The target was a site-specific integrase from an unclassified Pseudoalteromonas, or possibly one domain of it. The binder was a nanobody of 113 residues, numbered here sequentially rather than by an antibody scheme.

Target sequence: MKSLFLSMIKDHMYSKRYAKSTIEAYLFWIAAYIRFNNMQHPSSMGDTQVELYLNHLVNSQNVALGTQAQAVNALSFLYKEIINSPLIIINQSKQ

Starting nanobody: QVQLQESGGGLVQAGGSLRLSCAASGNISSIYTIGWYRQAPGKEREFVAAILPTGRTFYADSVKGRFTISRDNAKNTVYLQMNSLKPEDTAVYYCASNPSDYWGQGTQVTVSS

Predicted complex (target, then binder):
């Protein structure tokens, strides 16, 4: 998917001097999350949709704990830095 | 599918201003990120500015402080106010939206020195 939203995030992360590998990983997880949620805009979603997606990674994809952490980091970034509506559940469990 | 129509391009001297408009055929106020790319001859398309459904705005570093994106929900239109224009801003400007990554035919902006 080519997306104005992902291009905007990429540009923003470059301007904040994120490492290229971090930018690529975050864009991957954000895109996968959007696809999982039927291409809905993340601003119309939140804690519920993030939990459903993370459970999908664990229950349906057998994703390793380290990979789950990458997804959590990317989605926490999305909602905190891009949407400006931080996730309650992720913020409580972060660290 | 949201259809987008750009207008407001033209020829302007360096230091001048233009306002681009992007009229949408559907309701864009609650579910779309709307924004602008630009493409100069021989260069890759680059991100310029976007406004989220929440009203939050993002700008490329090259235009920060000079360009302002805004939305008029009553007119279903997004604006790009371009001030302090430079020859480097010369490009075709495309309006684009998410979730459909469609853009219009573009509007030419030419900034003469």
């Amino acid at each position: 998917m080519k997306s104005l939203f992902l291009s905007m995030i990429k540009d923003h992360m470059y301007s904040k001097r994120y490492a290229k590998s971090t930018i690529e990983a975050y864009l991957f997880w954000i895109a996968a999350y959007i696809r999982f949620n039927n291409m809905q805009h993340p601003s119309s979603m939140g804690d519920t949709q993030v939990e459903l997606y993370l459970n999908h990674l664990v229950n349906s994809q057998n994703v390793a704990l380290g990979t789950q952490a990458q997804a959590v980091n990317a989605l926490s970034f999305l909602y905190k830095e891009i949407i400006n509506s931080p996730l309650i559940i992720i913020n409580q469990s972060k660290q | 599918q949201v259809q987008l129509q750009e207008s407001g391009g033209g020829l302007v001297q360096a230091g001048g201003s233009l306002r681009l408009s992007c009229a949408a055929s559907g309701n864009i106020s609650s579910i779309y990120t709307i924004g602008w790319y630009r493409q100069a001859p021989g260069k890759e398309r680059e991100f310029v500015a976007a406004i989220l459904p929440t009203g939050r705005t993002f700008y490329a570093d090259s235009v920060k402080g000079r360009f302002t994106i805004s939305r008029d929900n009553a007119k279903n239109t997004v604006y790009l106010q371009m001030n302090s224009l430079k020859p480097e801003d010369t490009a075709v400007y495309y309006c684009a939206s998410n979730p459909s990554d469609y853009w219009g035919q573009g509007t030419q902006v030419t900034v003469s020195s």

The site centred on the target's first helix, with hydrophobic L4, F5 and M8 and polar S7, D11 and H12. Around it lay K2 and S3 near the N-terminus, H41 in a loop, and E81 and I82 at the end of a later helix. The nanobody met this surface with all three CDRs and with framework residues Y37 and F47.

Every structure and every effect on binding described here came from computation, not experiment. Each mutant was made from, and compared with, the best design so far, called the reference. Mutations always refer to the binder.

## Mutant 1: D101I

Relative to the reference, D101I probably bound far worse. In CDR3, D101 had rested against the target's K2, but the mutant could not be placed reliably on the target. Isoleucine removed a negative charge from beside a lysine, which may explain the loss. The starting design remained the reference.

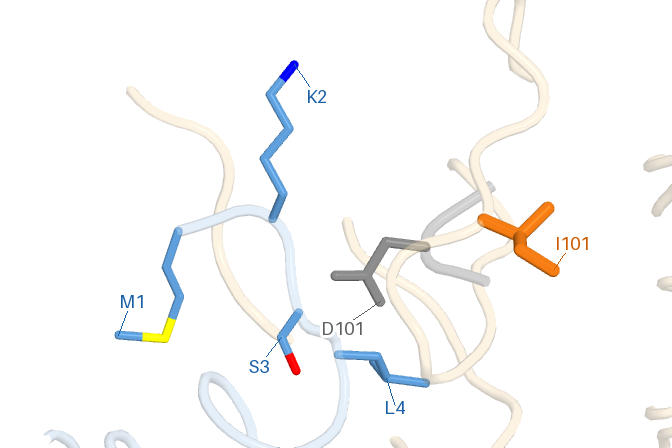
D101I near target residues M1 to L4, with the old side chain in gray, the new one in orange and the target in blue. Throughout, dashed lines are the polar contacts of just the one model drawn; the text counts only contacts that most of the models share.

## Mutant 2: F58M

The F58M mutant was predicted to bind much more weakly than the reference. F58, in CDR2, had packed against the target's M8, H12 and I82, and with methionine no dependable pose emerged. A flexible chain, though hydrophobic, presumably could not replace a broad, rigid ring.

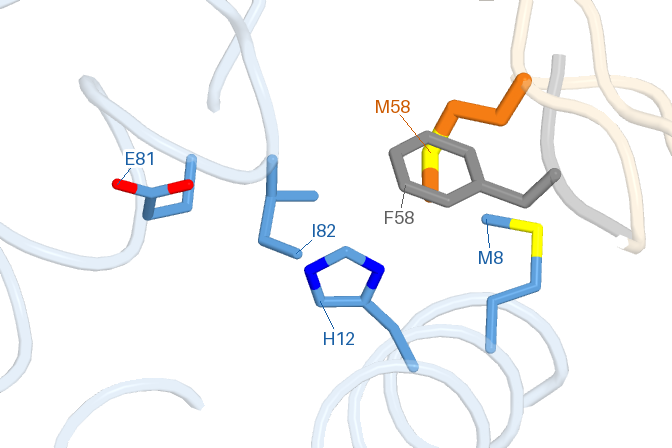
F58M beside target residues M8, H12, E81 and I82.

## Mutant 3: T33H

For predicted binding, T33H was very harmful. T33, in CDR1, had touched the target's L4 and hydrogen-bonded to its H41. Histidine can also form hydrogen bonds, but its ring may have been too large here, and the modelled complex became uncertain.

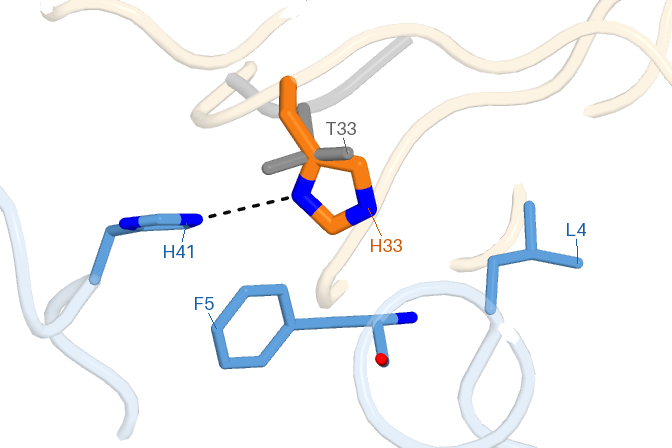
T33H with target residues L4, F5 and H41.

## Mutant 4: F58Y

In the model, F58Y seemed strongly unfavorable to binding. Tyrosine kept the ring that had lain against the target's M8, H12 and I82, yet no trustworthy pose was found. The added hydroxyl was perhaps hard to accommodate at the edge of that patch.

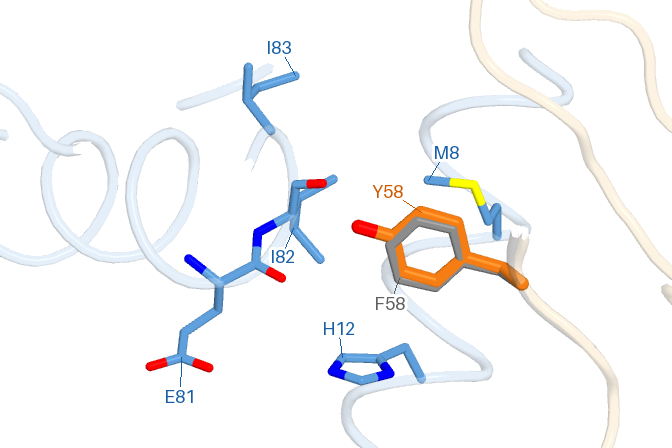
F58Y laid onto the earlier design's pose, near target residues M8, H12 and E81 to I83.

## Mutant 5: T33H and A50T

Together, T33H and A50T probably bound far worse than the reference. T33 had contacted the target's L4 and H41, while A50, in CDR2, had sat against M8. The mutant had no reliable pose. Since T33H had fared as poorly alone, the effect of A50T could not be judged.

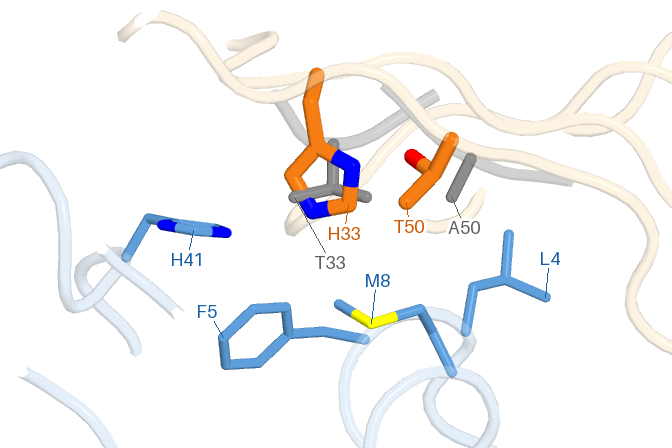
T33H and A50T among target residues L4, F5, M8 and H41.

## Mutant 6: Y32H and D101E

The mutant carrying Y32H and D101E was expected to bind more strongly than the reference. In CDR1, Y32 had made no consistent target contact, and H32 only grazed the target's H41. E101 stayed against K2, keeping the negative charge on a longer side chain.

Nearby, the binder's T33 gained contact with F5, while its N98 packed against S3 and hydrogen-bonded to the backbone of L4. This suggested a closer fit at the start of the helix, although neither mutation could be credited alone. Both were carried into the new reference.

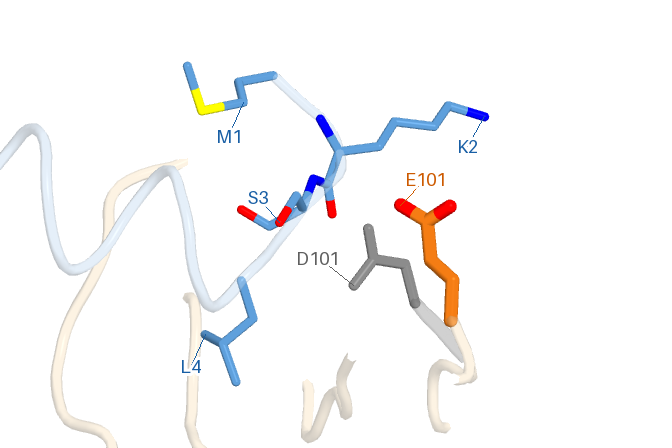
D101E beside target residues M1, K2, S3 and L4.

## Mutant 7: F58Y

On the new background, F58Y was computed to be very harmful to binding. The phenylalanine had still been packing against the target's M8, H12 and I82, and tyrosine again left the pose unresolved. The mutations in CDR1 and CDR3 had apparently not made the hydroxyl acceptable.

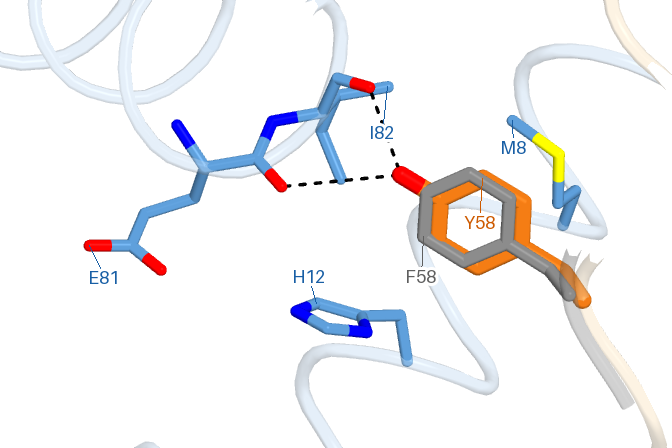
F58Y near target residues M8, H12, E81 and I82.

## Mutant 8: T33I

T33I appeared highly unfavorable to predicted binding. In this reference, T33 touched the target's F5 and hydrogen-bonded to H41, whereas the mutant gave no credible pose. Isoleucine shares threonine's branched shape but is larger and has no hydroxyl, so either the bulk or the missing bond could have been responsible.

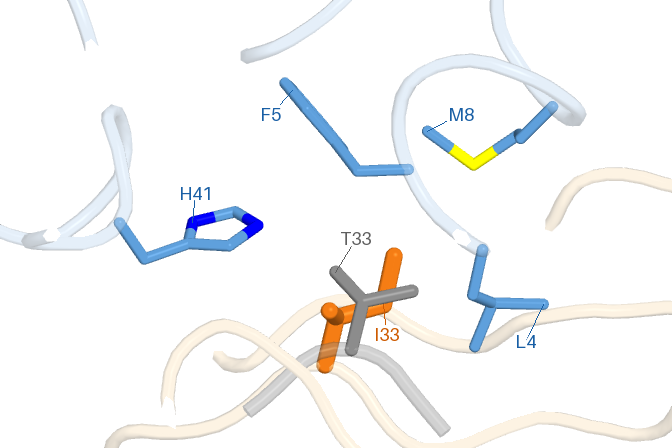
T33I with target residues L4, F5, M8 and H41.

## Mutant 9: F58K

Compared with the reference, F58K probably bound far worse. Lysine kept contact with the target's M8 but left H12 and I82, forming a hydrogen bond to S7 and a salt bridge with D11 as the pose shifted.

The binder's H32, A50 and L52 gained contacts, but T33 lost F5, and Y37 lost its hydrogen bonds to the backbone of S3 and L4. The salt bridge evidently did not repay the lost ring packing and the displacement.

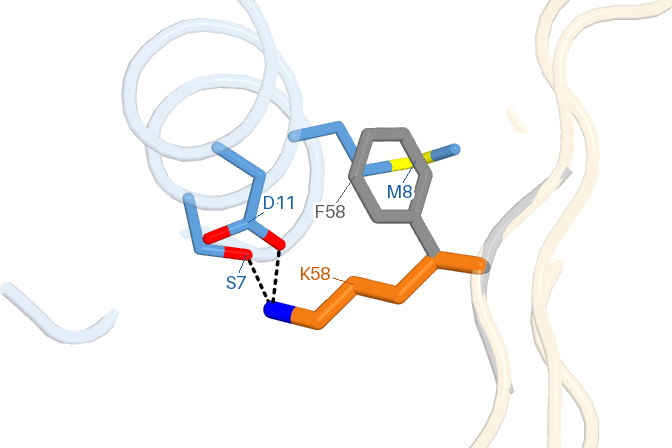
F58K near target residues S7, M8 and D11, with the old binder laid onto the new pose.

## Mutant 10: N98D

The N98D mutant was predicted to bind more strongly than the reference. In CDR3, N98 had packed against the target's S3, L4 and F5 and hydrogen-bonded to the backbone of the last two. Aspartate kept the packing and the L4 bond, and exchanged the F5 bond for one to S3. Farther away, framework residue D61 gained a hydrogen bond to the target's S15.

The first turn of a helix exposes backbone NH groups, so a short hydrogen-bond acceptor plausibly suited this spot. N98D joined the reference.

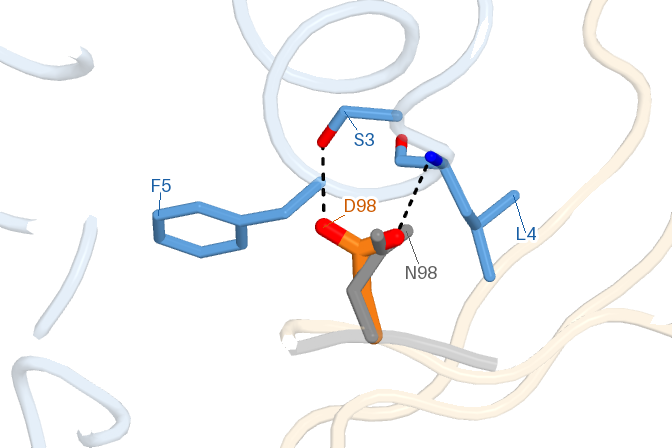
N98D against target residues S3, L4 and F5.

## Mutant 11: F58Y

With D98 in place, F58Y was harmful to predicted binding, though by a smaller margin than before. Tyrosine kept the packing on the target's M8 and H12, lost that on I82, and hydrogen-bonded to the backbone of E81 and I82. The binder's R56 meanwhile lost its own bond to I82. The hydroxyl seemed to compete for a partner that was already satisfied.

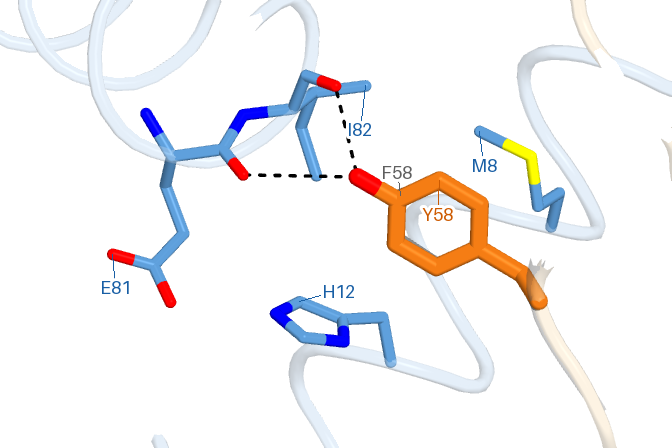
F58Y alongside target residues M8, H12, E81 and I82.

## Mutant 12: F58K

Placed in this reference, F58K seemed very unfavorable to modelled binding. Lysine again kept M8, traded the target's H12 and I82 for S7 and D11, and shifted the pose. A few contacts appeared elsewhere, but the binder's Y37 lost its hydrogen bonds to S7 and to the backbone of S3 and L4. Both lysine mutants thus gained a salt bridge while loosening the framework's hold on the helix.

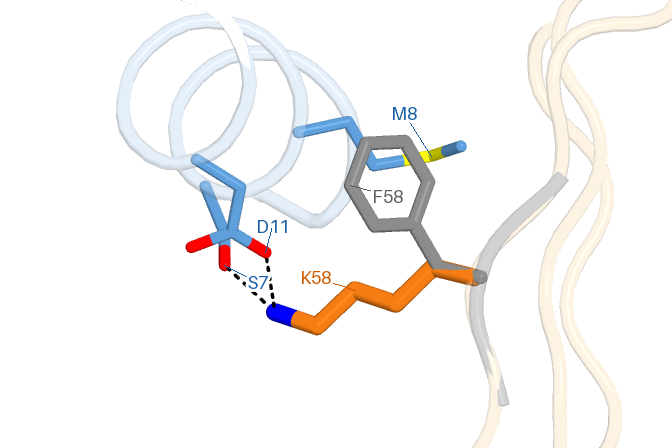
F58K by target residues S7, M8 and D11, with the old binder laid onto the new pose.

## Mutant 13: T54I and D98Q

The pair T54I and D98Q probably bound far worse than the reference, and gave no dependable pose. T54, in CDR2, had only brushed the target's S43, while D98 had hydrogen-bonded to S3 and the L4 backbone. Glutamine may have been too long for that niche, but the two mutations were not tested separately.

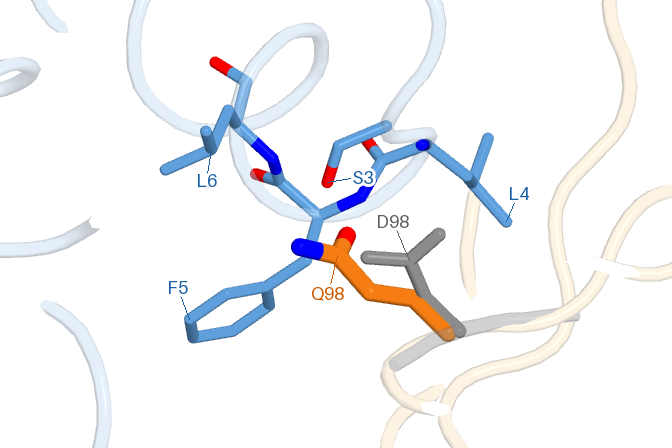
D98Q laid onto the earlier design's pose, beside target residues S3 to L6.

## Mutant 14: T33L

The T33L mutant was expected to show much weaker binding than the reference. Leucine packed against the target's L4 and F5 but gave up threonine's hydrogen bond to H41. Although the binder's H32 gained contact with H41, P53 lost it, L52 lost I82, and D61 lost its bond to S15. The larger side chain appeared to unsettle contacts well beyond its own.

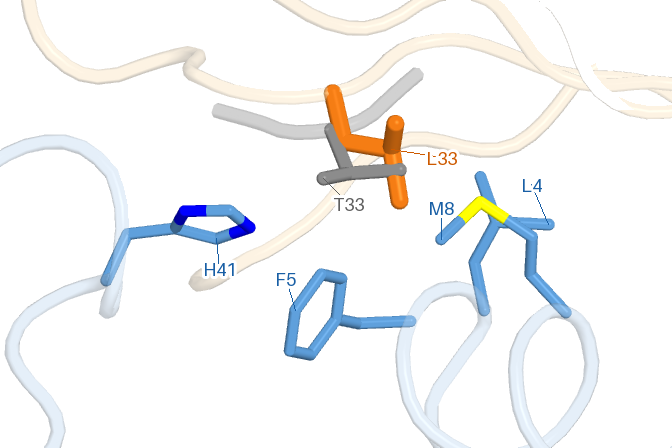
T33L among target residues L4, F5, M8 and H41.

## Mutant 15: F58W

In the prediction, F58W was severely harmful to binding. The contacts of F58 with the target's M8, H12 and I82 gave way to an uncertain pose. Tryptophan is aromatic too, but its double ring was presumably too large for the space.

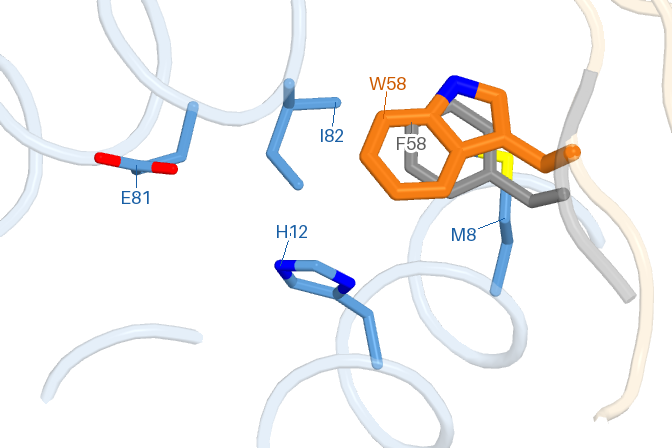
F58W near target residues M8, H12, E81 and I82.

## Mutant 16: D98S

D98S appeared favorable to computed binding. Serine kept the hydrogen bond to the target's S3 and the packing on L4 and F5, although it no longer packed on S3, and its backbone partner switched from L4 to F5. The binder's neighbouring P99 gained contact with the target's I34.

Negative charge was therefore not essential here, and a smaller polar side chain may have let CDR3 settle closer. This mutant became the reference.

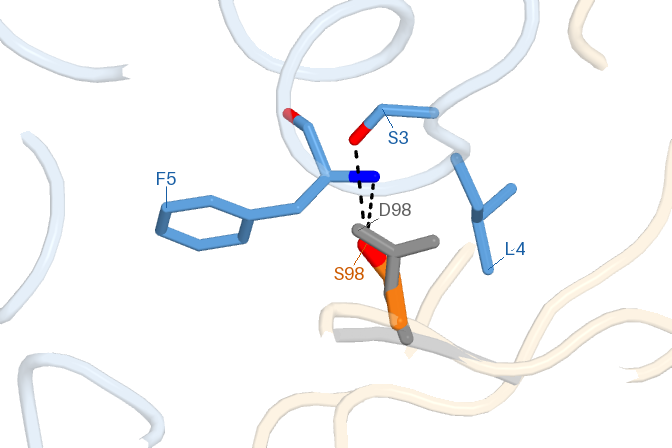
D98S against target residues S3, L4 and F5.

## Mutant 17: S97P

Relative to the reference, S97P probably bound far worse. S97, in CDR3, had only lightly touched the target's L4, and proline made no lasting contact. The binder's A96 also lost L4, and D61 lost its bond to S15. Proline restricts the backbone and removes its NH, so it may have distorted the base of the loop.

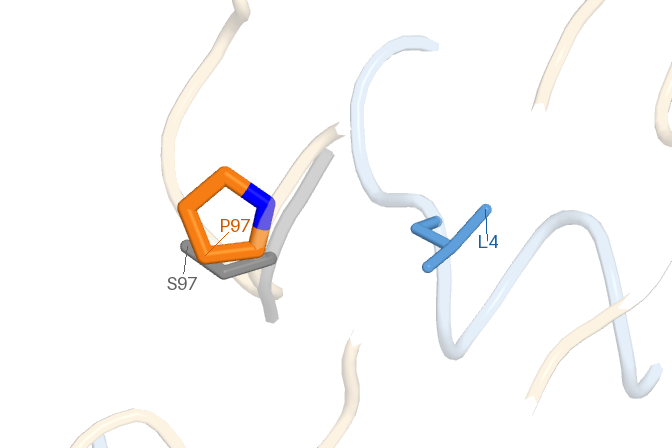
S97P near target residue L4.

## Mutant 18: P53Q

The P53Q mutant was predicted to bind much more weakly than the reference. P53, in CDR2, had packed against the target's H41, whereas glutamine found no stable partner. Despite some new contacts nearby, the binder's L52 lost I82, and both A96 and S98 lost their packing on L4. Proline probably supplied loop rigidity as well as a contact surface.

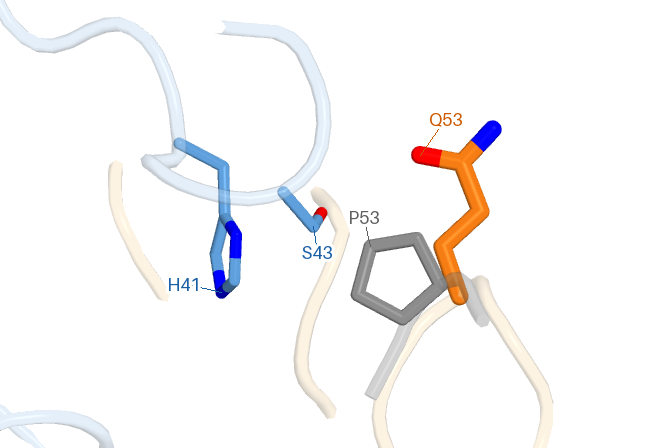
P53Q with target residues H41 and S43.

## Mutant 19: T33I

On this background, T33I was computed to be very harmful to binding. Isoleucine packed against the target's L4, F5 and H41, but the hydrogen bond to H41 was gone. The binder's H32 gained contact with H41, while P53 lost it, A96 lost L4 and D61 lost S15. As with leucine, extra hydrophobic contact did not seem to replace a small side chain with a hydroxyl.

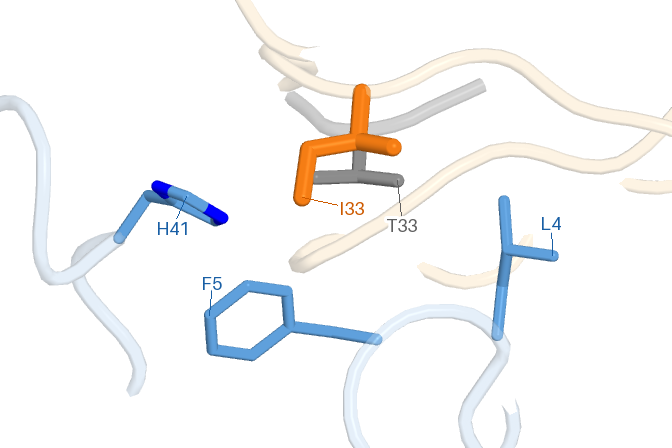
T33I beside target residues L4, F5 and H41.

## What the target wants from a binder

The best design was mutant 16, which differed from the start by Y32H, N98S and D101E. It had a confidently modelled interface and was predicted to bind far better than the starting nanobody.

Final sequence: QVQLQESGGGLVQAGGSLRLSCAASGNISSIHTIGWYRQAPGKEREFVAAILPTGRTFYADSVKGRFTISRDNAKNTVYLQMNSLKPEDTAVYYCASSPSEYWGQGTQVTVSS

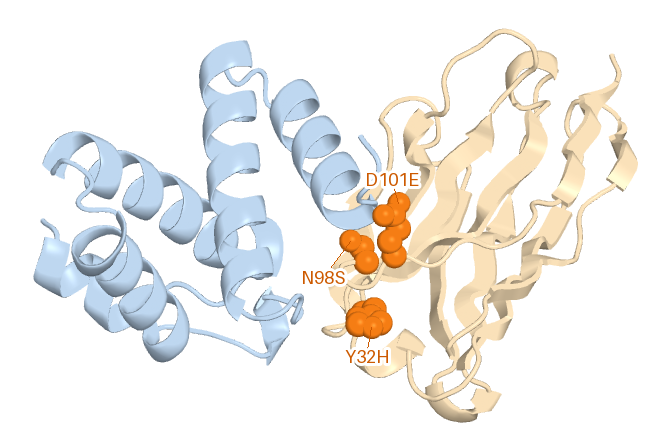
The whole final complex, with the target in pale blue, the binder in pale orange and the side chains that differ from the start as orange spheres.

The predictions favored a binder that covered the target's L4, F5 and M8 with close packing and secured the edges with hydrogen bonds. The binder's Y37, F47, A50, L52 and A96 supplied much of that cover, while R56 bonded to the backbone of E81 and I82, D61 reached S15, and P99 lay against I34, M39 and H41. None of these binder residues was varied alone, so their roles rested on contacts only.

Among the binder positions tested, the predictions favored phenylalanine at 58 against M8, H12 and I82, threonine at 33 for its small size and bond to H41, and proline at 53. At 98 they favored a short polar side chain facing the start of the helix, with serine ahead of aspartate and asparagine. An acidic residue seemed to suit 101, next to K2, although glutamate was tested only together with H32.

They disfavored larger side chains at 33, every replacement tried at 58, glutamine at 53, proline at 97 and isoleucine at 101. Above all, they disfavored adding a salt bridge, hydrogen bond or hydrophobic contact at the cost of the surrounding fit.